# Reshaping a nanobody against a Vagococcus regulator

The target is a post-transcriptional regulator from Vagococcus carniphilus, and the binder is a nanobody. All structures and binding effects here are computed rather than measured, so they may be mistaken.

Target sequence: MTKISRTKRWLLKSVVKDWLNNLASNGYQGVTENDVWEYLCEYRWKKSSPETIALIKEDIEKMTPNEFFDYQQMKAMMTNDCQNIDDLM

Starting nanobody: EVQLVESGGGLVQPGGSLRLSCVGSGRYFRSAVIGWYRQAPGQEPEFLARILGGRITNYADSVKGRFTISRDLAKSTVYLQMDYLKPEDTAVYYCNAEVRFRGYEAWGQGTQVTVSS

Predicted structure:
Amino acid sequence: MTKISRTKRWLLKSVVKDWLNNLASNGYQGVTENDVWEYLCEYRWKKSSPETIALIKEDIEKMTPNEFFDYQQMKAMMTNDCQNIDDLM
Amino acid sequence: EVQLVESGGGLVQPGGSLRLSCVGSGRYFRSAVIGWYRQAPGQEPEFLARILGGRITNYADSVKGRFTISRDLAKSTVYLQMDYLKPEDTAVYYCNAEVRFRGYEAWGQGTQVTVSS
Repeated sequence: MTKISRTKRWLLKSVVKDWLNNLASNGYQGVTENDVWEYLCEYRWKKSSPETIALIKEDIEKMTPNEFFDYQQMKAMMTNDCQNIDDLM
Repeated sequence: EVQLVESGGGLVQPGGSLRLSCVGSGRYFRSAVIGWYRQAPGQEPEFLARILGGRITNYADSVKGRFTISRDLAKSTVYLQMDYLKPEDTAVYYCNAEVRFRGYEAWGQGTQVTVSS
């Protein structure tokens, strides 16, 4: 689990918002800032985040929609694995 | 493993509406990106809309504002509401399920939509 300080979240708010705006310009809807922070803290930076604000910003800017949506699918499949116990898995 | 069955196609007059249904079964349906595509004779397939989960959607510019994708998880069904239909919307409409990180993809058999006066 990686925790990002309140100060870092404040400093990074514009880069996350810019990433979301670019996603929306490509026709995607329904993705929130909290969805992005969940992905970053619980998956992308699970072991460690980049050390500086500049490096964190660069990493967010390099984040692709496919990586983000792969995480969303993986999370959903973990729920389906619980249902697959009923299917004798 | 995912089986997809489309329904709701038919003949409709210009300006009319149709709601297509994609009923899914199998282990990946709820976690998959479910999409609608169409293909008219002699043309390349065209992406229309996709939904991940119950809330994340993406639309092609050609149908934005006229088509709405939605999902009823309890009924294992994804819908495509098509409004203000035009003759150029005439095509076979296909439902698709994709789990990209598993390399998995499945298609339905398709349903015909014809928009003609």

Numbering runs sequentially along each chain. The nanobody's CDR2 lies along the target's Asn26–Val31 stretch and reaches helical Asp35, Phe69 and Gln72. CDR1 and CDR3 meet the target helix around Asp70, Gln73 and Met77.

Every edit is to the binder, and each mutant is compared with the baseline, the best design so far.

## 1. V99I

Val99 in CDR3 grazes target Gln73 and Met77. Does V99I help the binder attach?

Result: No, predicted attachment is about as before. Isoleucine packs against Met77, but the extra carbon apparently adds little. The baseline stays.

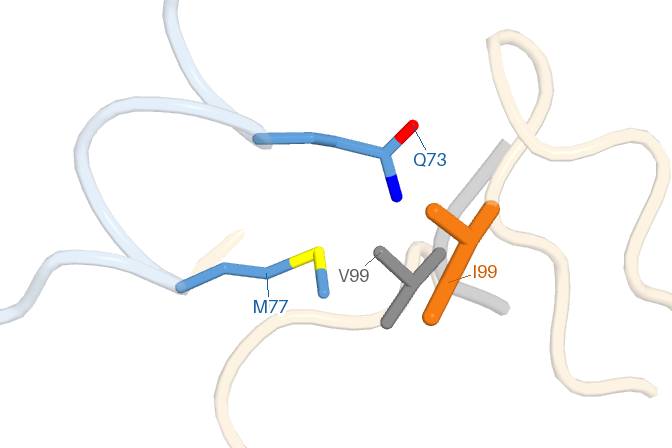
V99I beside target Gln73 and Met77, with the old side chain gray, the new one orange and target residues blue. Each close-up shows one of several predicted models, with close polar atoms joined by dashes; some don't hold up in repeat predictions, and the text doesn't count them.

## 2. T57L and F101H

Thr57 in CDR2 pairs backbones with target Gln29, while Phe101 in CDR3 rests on target Asp70, Gln73, Met74 and Met77. With T57L and F101H, does binding go down?

Result: Yes, predicted binding drops sharply, and the binder cannot be placed reliably. Smaller, more polar histidine may suit the methionines poorly, but either edit could be responsible.

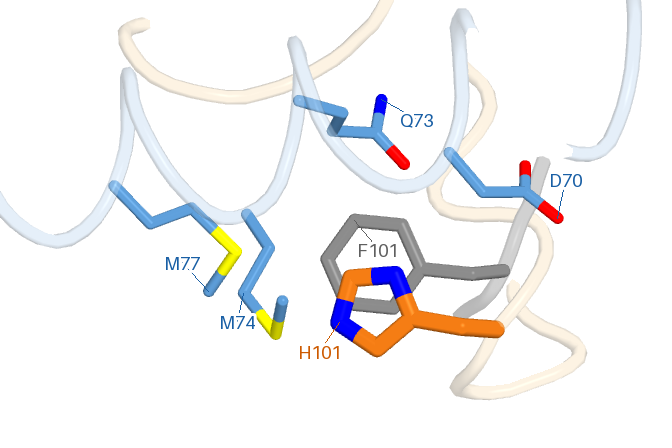
F101H with target Asp70, Gln73, Met74 and Met77.

## 3. R55K

Arg55 in CDR2 forms a salt bridge with target Asp35 and hydrogen-bonds to the target's Gly30 backbone. R55K would impair recognition: true?

Result: Not true; modelled recognition stays steady. Lysine keeps the salt bridge and loses the Gly30 bond, which seems dispensable. The baseline stays.

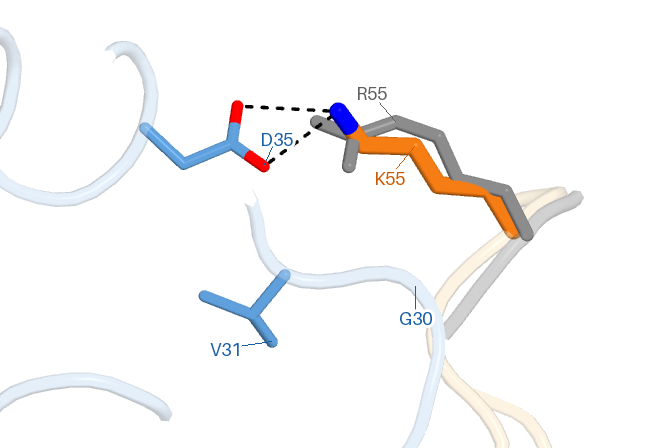
R55K with target Gly30, Val31 and Asp35.

## 4. S31A

Ser31 in CDR1 touches target Ala76 and Met77, and its backbone hydrogen-bonds to target Gln73. Is the S31A mutant worse at binding?

Result: No, it is predicted to be better and becomes the baseline. Alanine keeps the Gln73 bond and Met77 contact, though not the Ala76 contact. A methyl group may suit this nonpolar patch better than a hydroxyl, which is costly to strip of water.

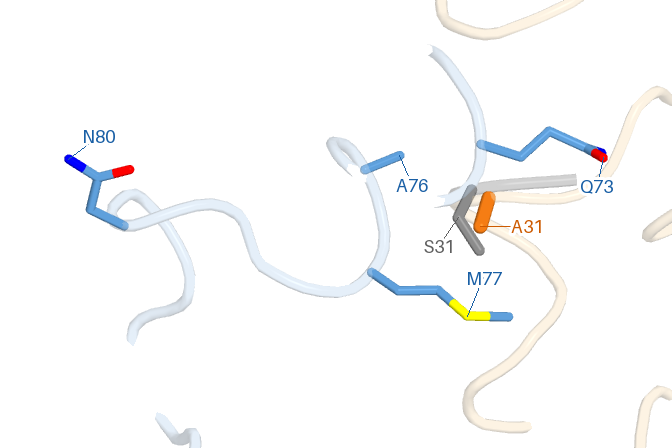
S31A with target Gln73, Ala76, Met77 and Asn80.

## 5. N58K and E98N

Asn58 in CDR2 hydrogen-bonds to the target backbone at Asn26 and Gly27 and lies against target Gly27 and Tyr28. The backbone of CDR3's Glu98 bonds to target Gln73. Do N58K and E98N loosen the hold?

Result: No, the computed hold becomes firmer, and both edits join S31A in the baseline. Lys58 loses only the Gly27 bond, Asn98 keeps its backbone bond, and binder Ala31 now packs on Gln73. Added positive charge might suit a surface bearing Asp35 and Asp70, but neither edit can be credited alone.

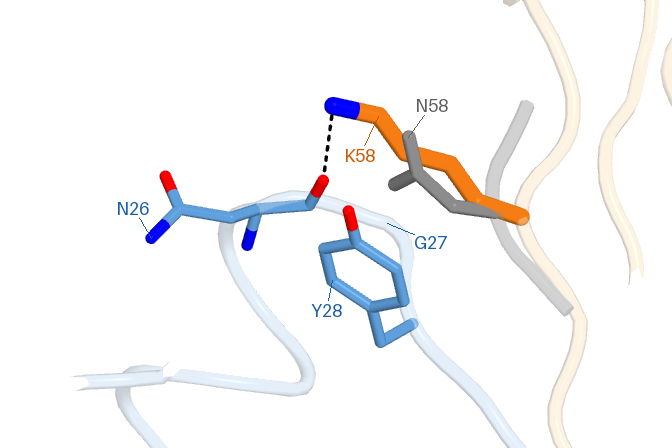
N58K with target Asn26, Gly27 and Tyr28.

## 6. L52M and N98E

Leu52 in CDR2 sits against target Phe69 and Gln72, and Asn98's backbone bonds to target Gln73. After L52M and N98E, does the binder attach better?

Result: No, it is predicted to attach less well. Both positions keep their contacts, but binder Lys58 loses its bond to target Asn26. Methionine's flexibility or the restored negative charge could be the cost.

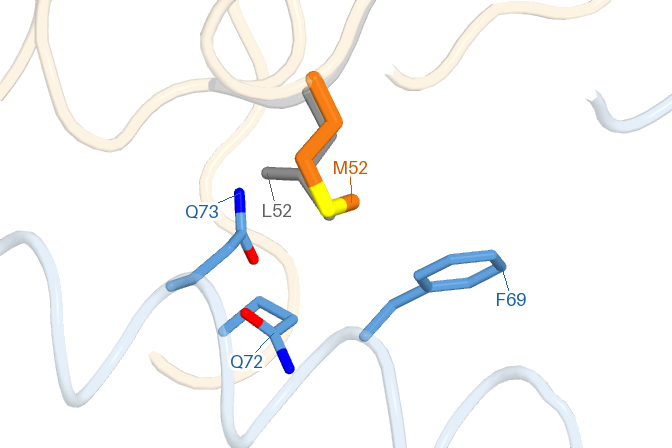
L52M with target Phe69, Gln72 and Gln73.

## 7. L52V and K58M

Leu52 touches target Phe69 and Gln72, while Lys58 lies on target Gly27 and Tyr28 and bonds to the Asn26 backbone. If L52V and K58M go in, does binding fall?

Result: Yes, it falls in the model. Shorter valine reaches only Phe69, and methionine keeps the packing but has no amine to bond with Asn26. Either loss may matter.

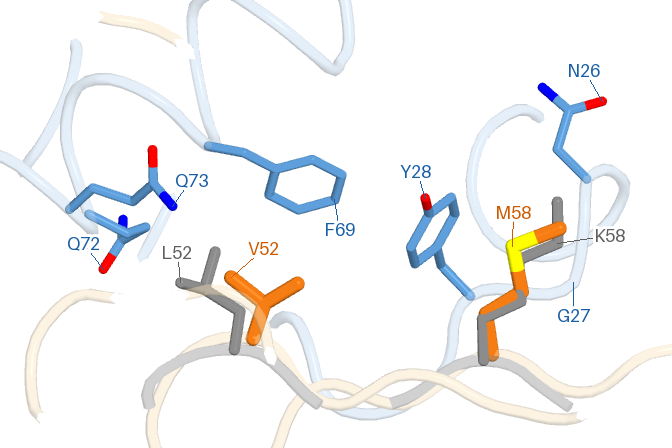
K58M and L52V with target Asn26, Gly27, Tyr28, Phe69, Gln72 and Gln73.

## 8. I56N and R102V

Ile56 in CDR2 rests on target Val31, and Arg102 in CDR3 brushes target Met77. I56N with R102V would impair recognition: true?

Result: True; predicted recognition is badly impaired. Asn56 touches target Phe69 instead, Val102 makes no lasting contact, and binder Arg50 and Lys58 lose their hydrogen bonds to target Tyr28 and Asn26. A polar amide plausibly fits this greasy spot poorly, though R102V may contribute.

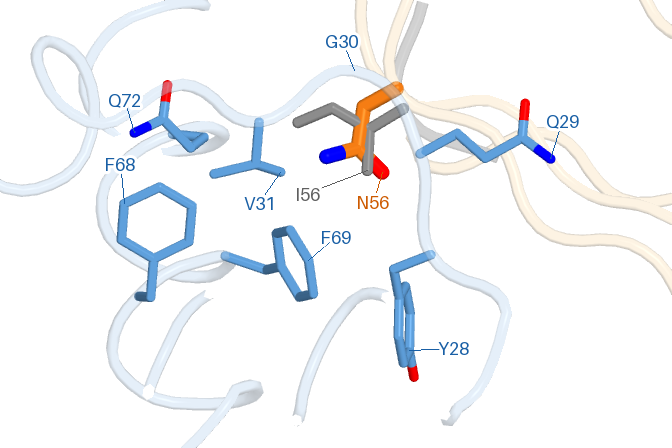
I56N with target residues including Val31, Phe68, Phe69 and Gln72.

## 9. R30M and R55L

Arg30 in CDR1 touches and hydrogen-bonds to target Asn80, while Arg55 engages target Gly30 and Asp35. Is the mutant with R30M and R55L worse at binding?

Result: Yes, it is computed to be worse. Met30 touches Asn80 without bonding, and Leu55 only skims target Gln29 and Gly30. Both positions lose charge and polar bonds, so the cause is unresolved.

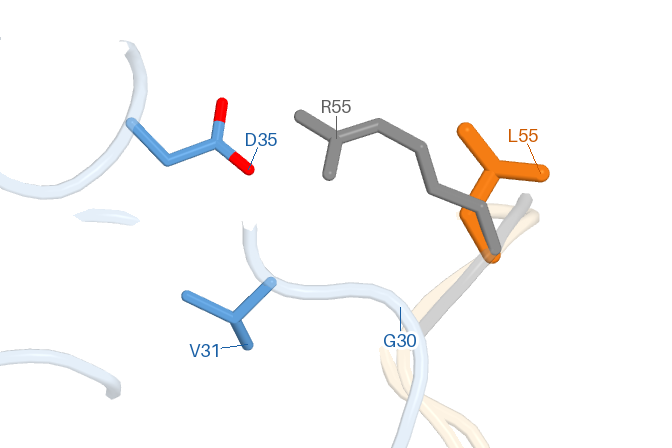
R55L with target Gly30, Val31 and Asp35.

## 10. F101M

Phe101 covers target Asp70, Gln73, Met74 and Met77. Does F101M reduce the binder's hold?

Result: Yes, the predicted hold is reduced. Methionine packs only on Asp70 and Met74, although binder Val99 picks up Met77. A flexible chain probably cannot cover this helix face as a broad, flat ring does.

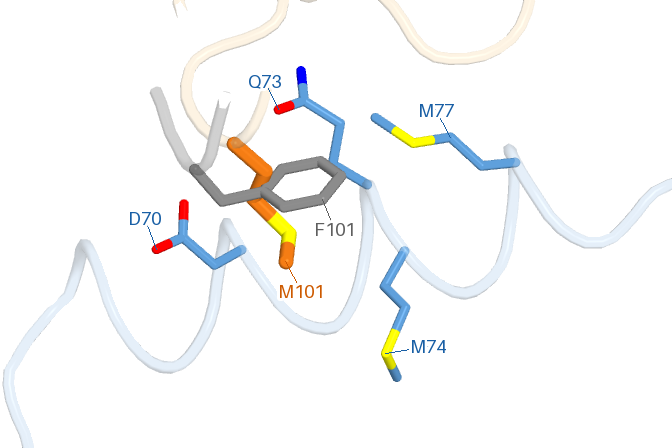
F101M with target Asp70, Gln73, Met74 and Met77.

## 11. T57I and Y59S

Thr57 pairs backbones with target Gln29, and nearby Tyr59 grazes target Gly27. Do T57I and Y59S improve attachment?

Result: No, modelled attachment weakens. Ile57 keeps the pairing and adds packing on Gln29, while Ser59 still grazes Gly27. Binder Ala31 trades packing on target Gln73 for Ala76. These contacts offer no clear explanation.

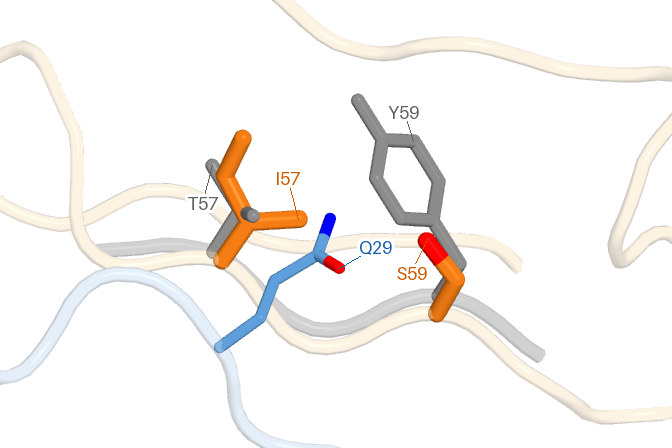
T57I and Y59S with target Gln29.

## 12. R55N and F101S

Arg55 engages target Gly30 and Asp35, and Phe101 spans the target helix from Asp70 to Met77. With R55N and F101S, does binding go down?

Result: Yes, predicted binding drops steeply. Asn55 merely brushes target Gln29, and Ser101 makes only a backbone bond to target Gln73. Binder Tyr28, Ala31 and Leu52 also lose packing contacts. Removing the ring likely leaves the helix uncovered, though the edits are not separated.

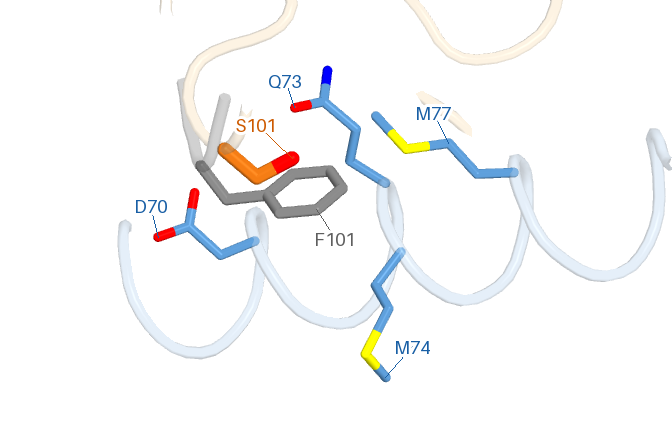
F101S with target Asp70, Gln73, Met74 and Met77.

## 13. R55T

Arg55 pairs with target Asp35 and bonds to the Gly30 backbone. R55T would impair recognition: true?

Result: Not true; computed recognition holds steady, and the baseline stays. Threonine gives up both interactions and only skims target Gln29 and Gly30. The salt bridge thus seems optional, perhaps because water competes for the charges. This hints, without proof, that the accompanying edits mattered more in mutants 9 and 12.

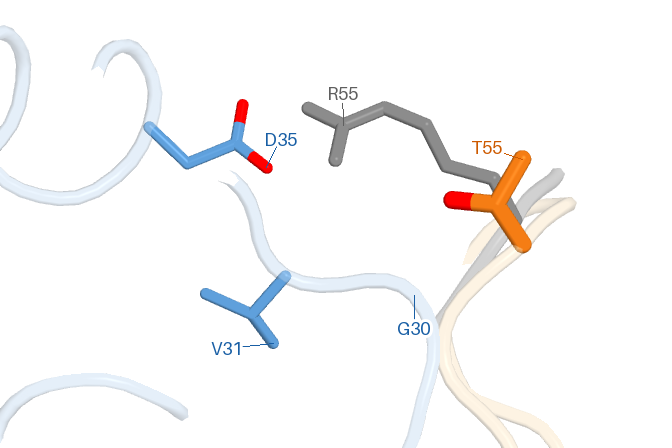
R55T with target Gly30, Val31 and Asp35.

## 14. I56Y and V99T

Ile56 sits on target Val31, and Val99 lightly touches target Gln73 and Met77. Is the mutant with I56Y and V99T worse at binding?

Result: Yes, it is predicted to be much worse. Tyr56 packs widely, reaching target Gly30, Val31 and Phe69 and hydrogen-bonding to Asp35 and Gln72, while Thr99 grazes only Gln73. However, binder Lys58 loses its bond to target Asn26, and binder Arg100 its contact with target Asn66. The bulky ring may shift the binder, though V99T could share the blame.

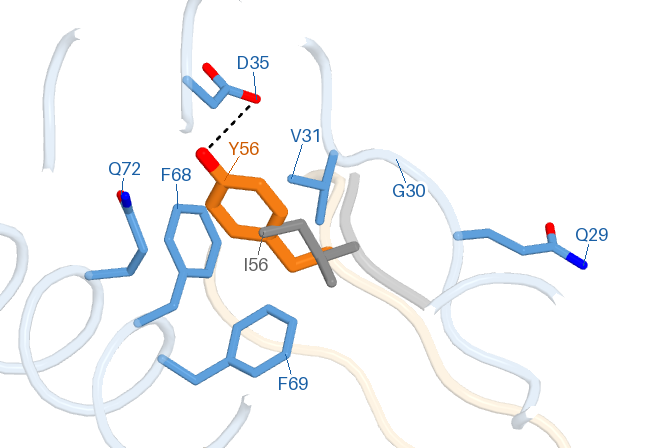
I56Y with target residues including Gly30, Val31, Asp35, Phe69 and Gln72.

## 15. R102K

Arg102 makes glancing contact with target Met77. Does R102K loosen the hold?

Result: No, the predicted hold is about the same. Lysine keeps the charge and lies against Met77, a contact that seems peripheral. The baseline stays.

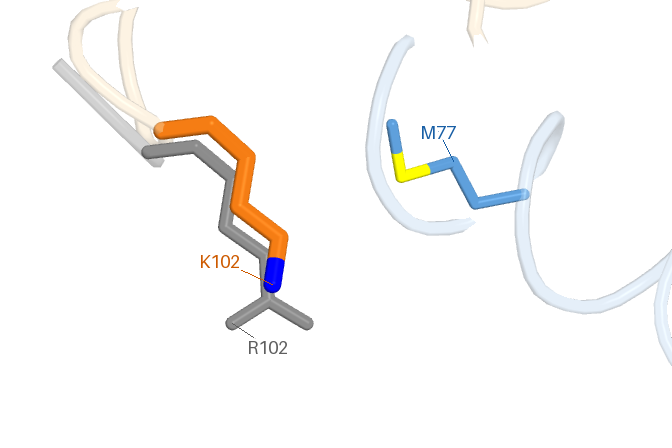
R102K with target Met77.

## 16. R55K and F101Y

Arg55 engages target Gly30 and Asp35, while Phe101 rests on target Asp70, Gln73, Met74 and Met77. After R55K and F101Y, does the binder attach better?

Result: Yes, it is predicted to attach better, and both edits enter the baseline. Lys55 keeps the salt bridge, Tyr101 keeps all but the Met77 contact, and binder Ala31 gains target Ala76. R55K alone changed little on the starting design, which points tentatively to tyrosine. Its hydroxyl may suit the partly polar surroundings, though no new hydrogen bond appears.

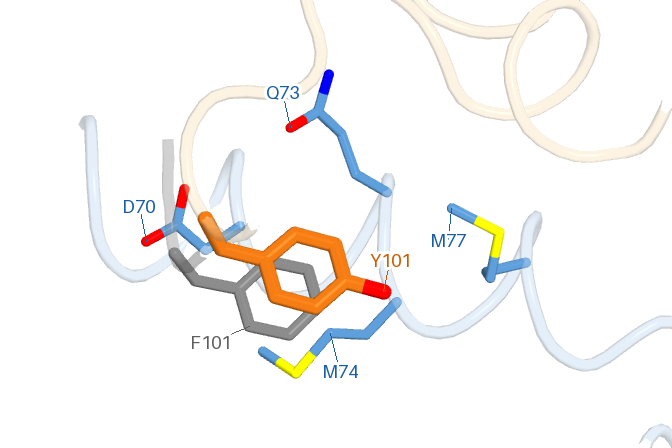
F101Y with target Asp70, Gln73, Met74 and Met77.

## What does this target want from a binder?

The best design is mutant 16, carrying S31A, R55K, N58K, E98N and F101Y. It is predicted to bind far better than the start, with a confidently modelled interface.

Final nanobody: EVQLVESGGGLVQPGGSLRLSCVGSGRYFRAAVIGWYRQAPGQEPEFLARILGGKITKYADSVKGRFTISRDLAKSTVYLQMDYLKPEDTAVYYCNANVRYRGYEAWGQGTQVTVSS

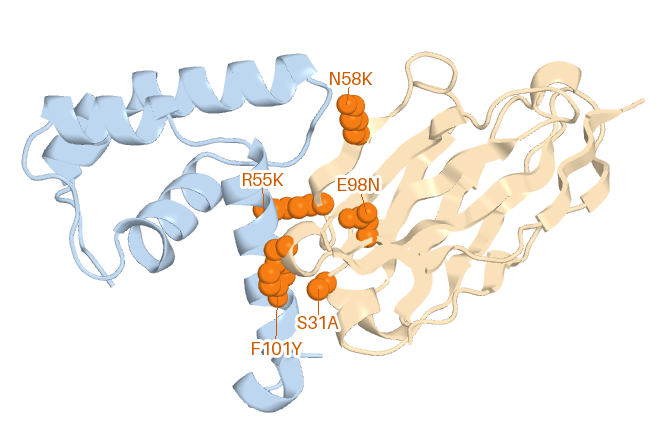
The final complex, with the target pale blue, the binder pale orange and side chains that differ from the start as orange spheres.

On the target helix, the predictions favor tyrosine or phenylalanine at binder position 101 and small, nonpolar alanine at 31. Target Gln73 is a hub, bonding to the backbones of binder residues 31, 98 and 100. Binder Arg100, never varied, pairs with target Asp70.

Along CDR2, they favor keeping aliphatic Leu52 against target Phe69 and Ile56 against target Val31, with Thr57 pairing backbones with target Gln29. Binder Lys58, bonded to target Asn26, is favored together with neutral Asn98. Binder position 55 tolerates arginine, lysine or threonine, and conservative swaps at 99 and 102 change little.

The predictions disfavor losing the six-membered ring at 101. On the less certain evidence of paired edits, they also disfavor polar or bulky residues at 56, replacing Leu52 or Thr57, and removing the charge at 30 or 58. Extra contacts at one position are no reliable gain when others are lost across the interface.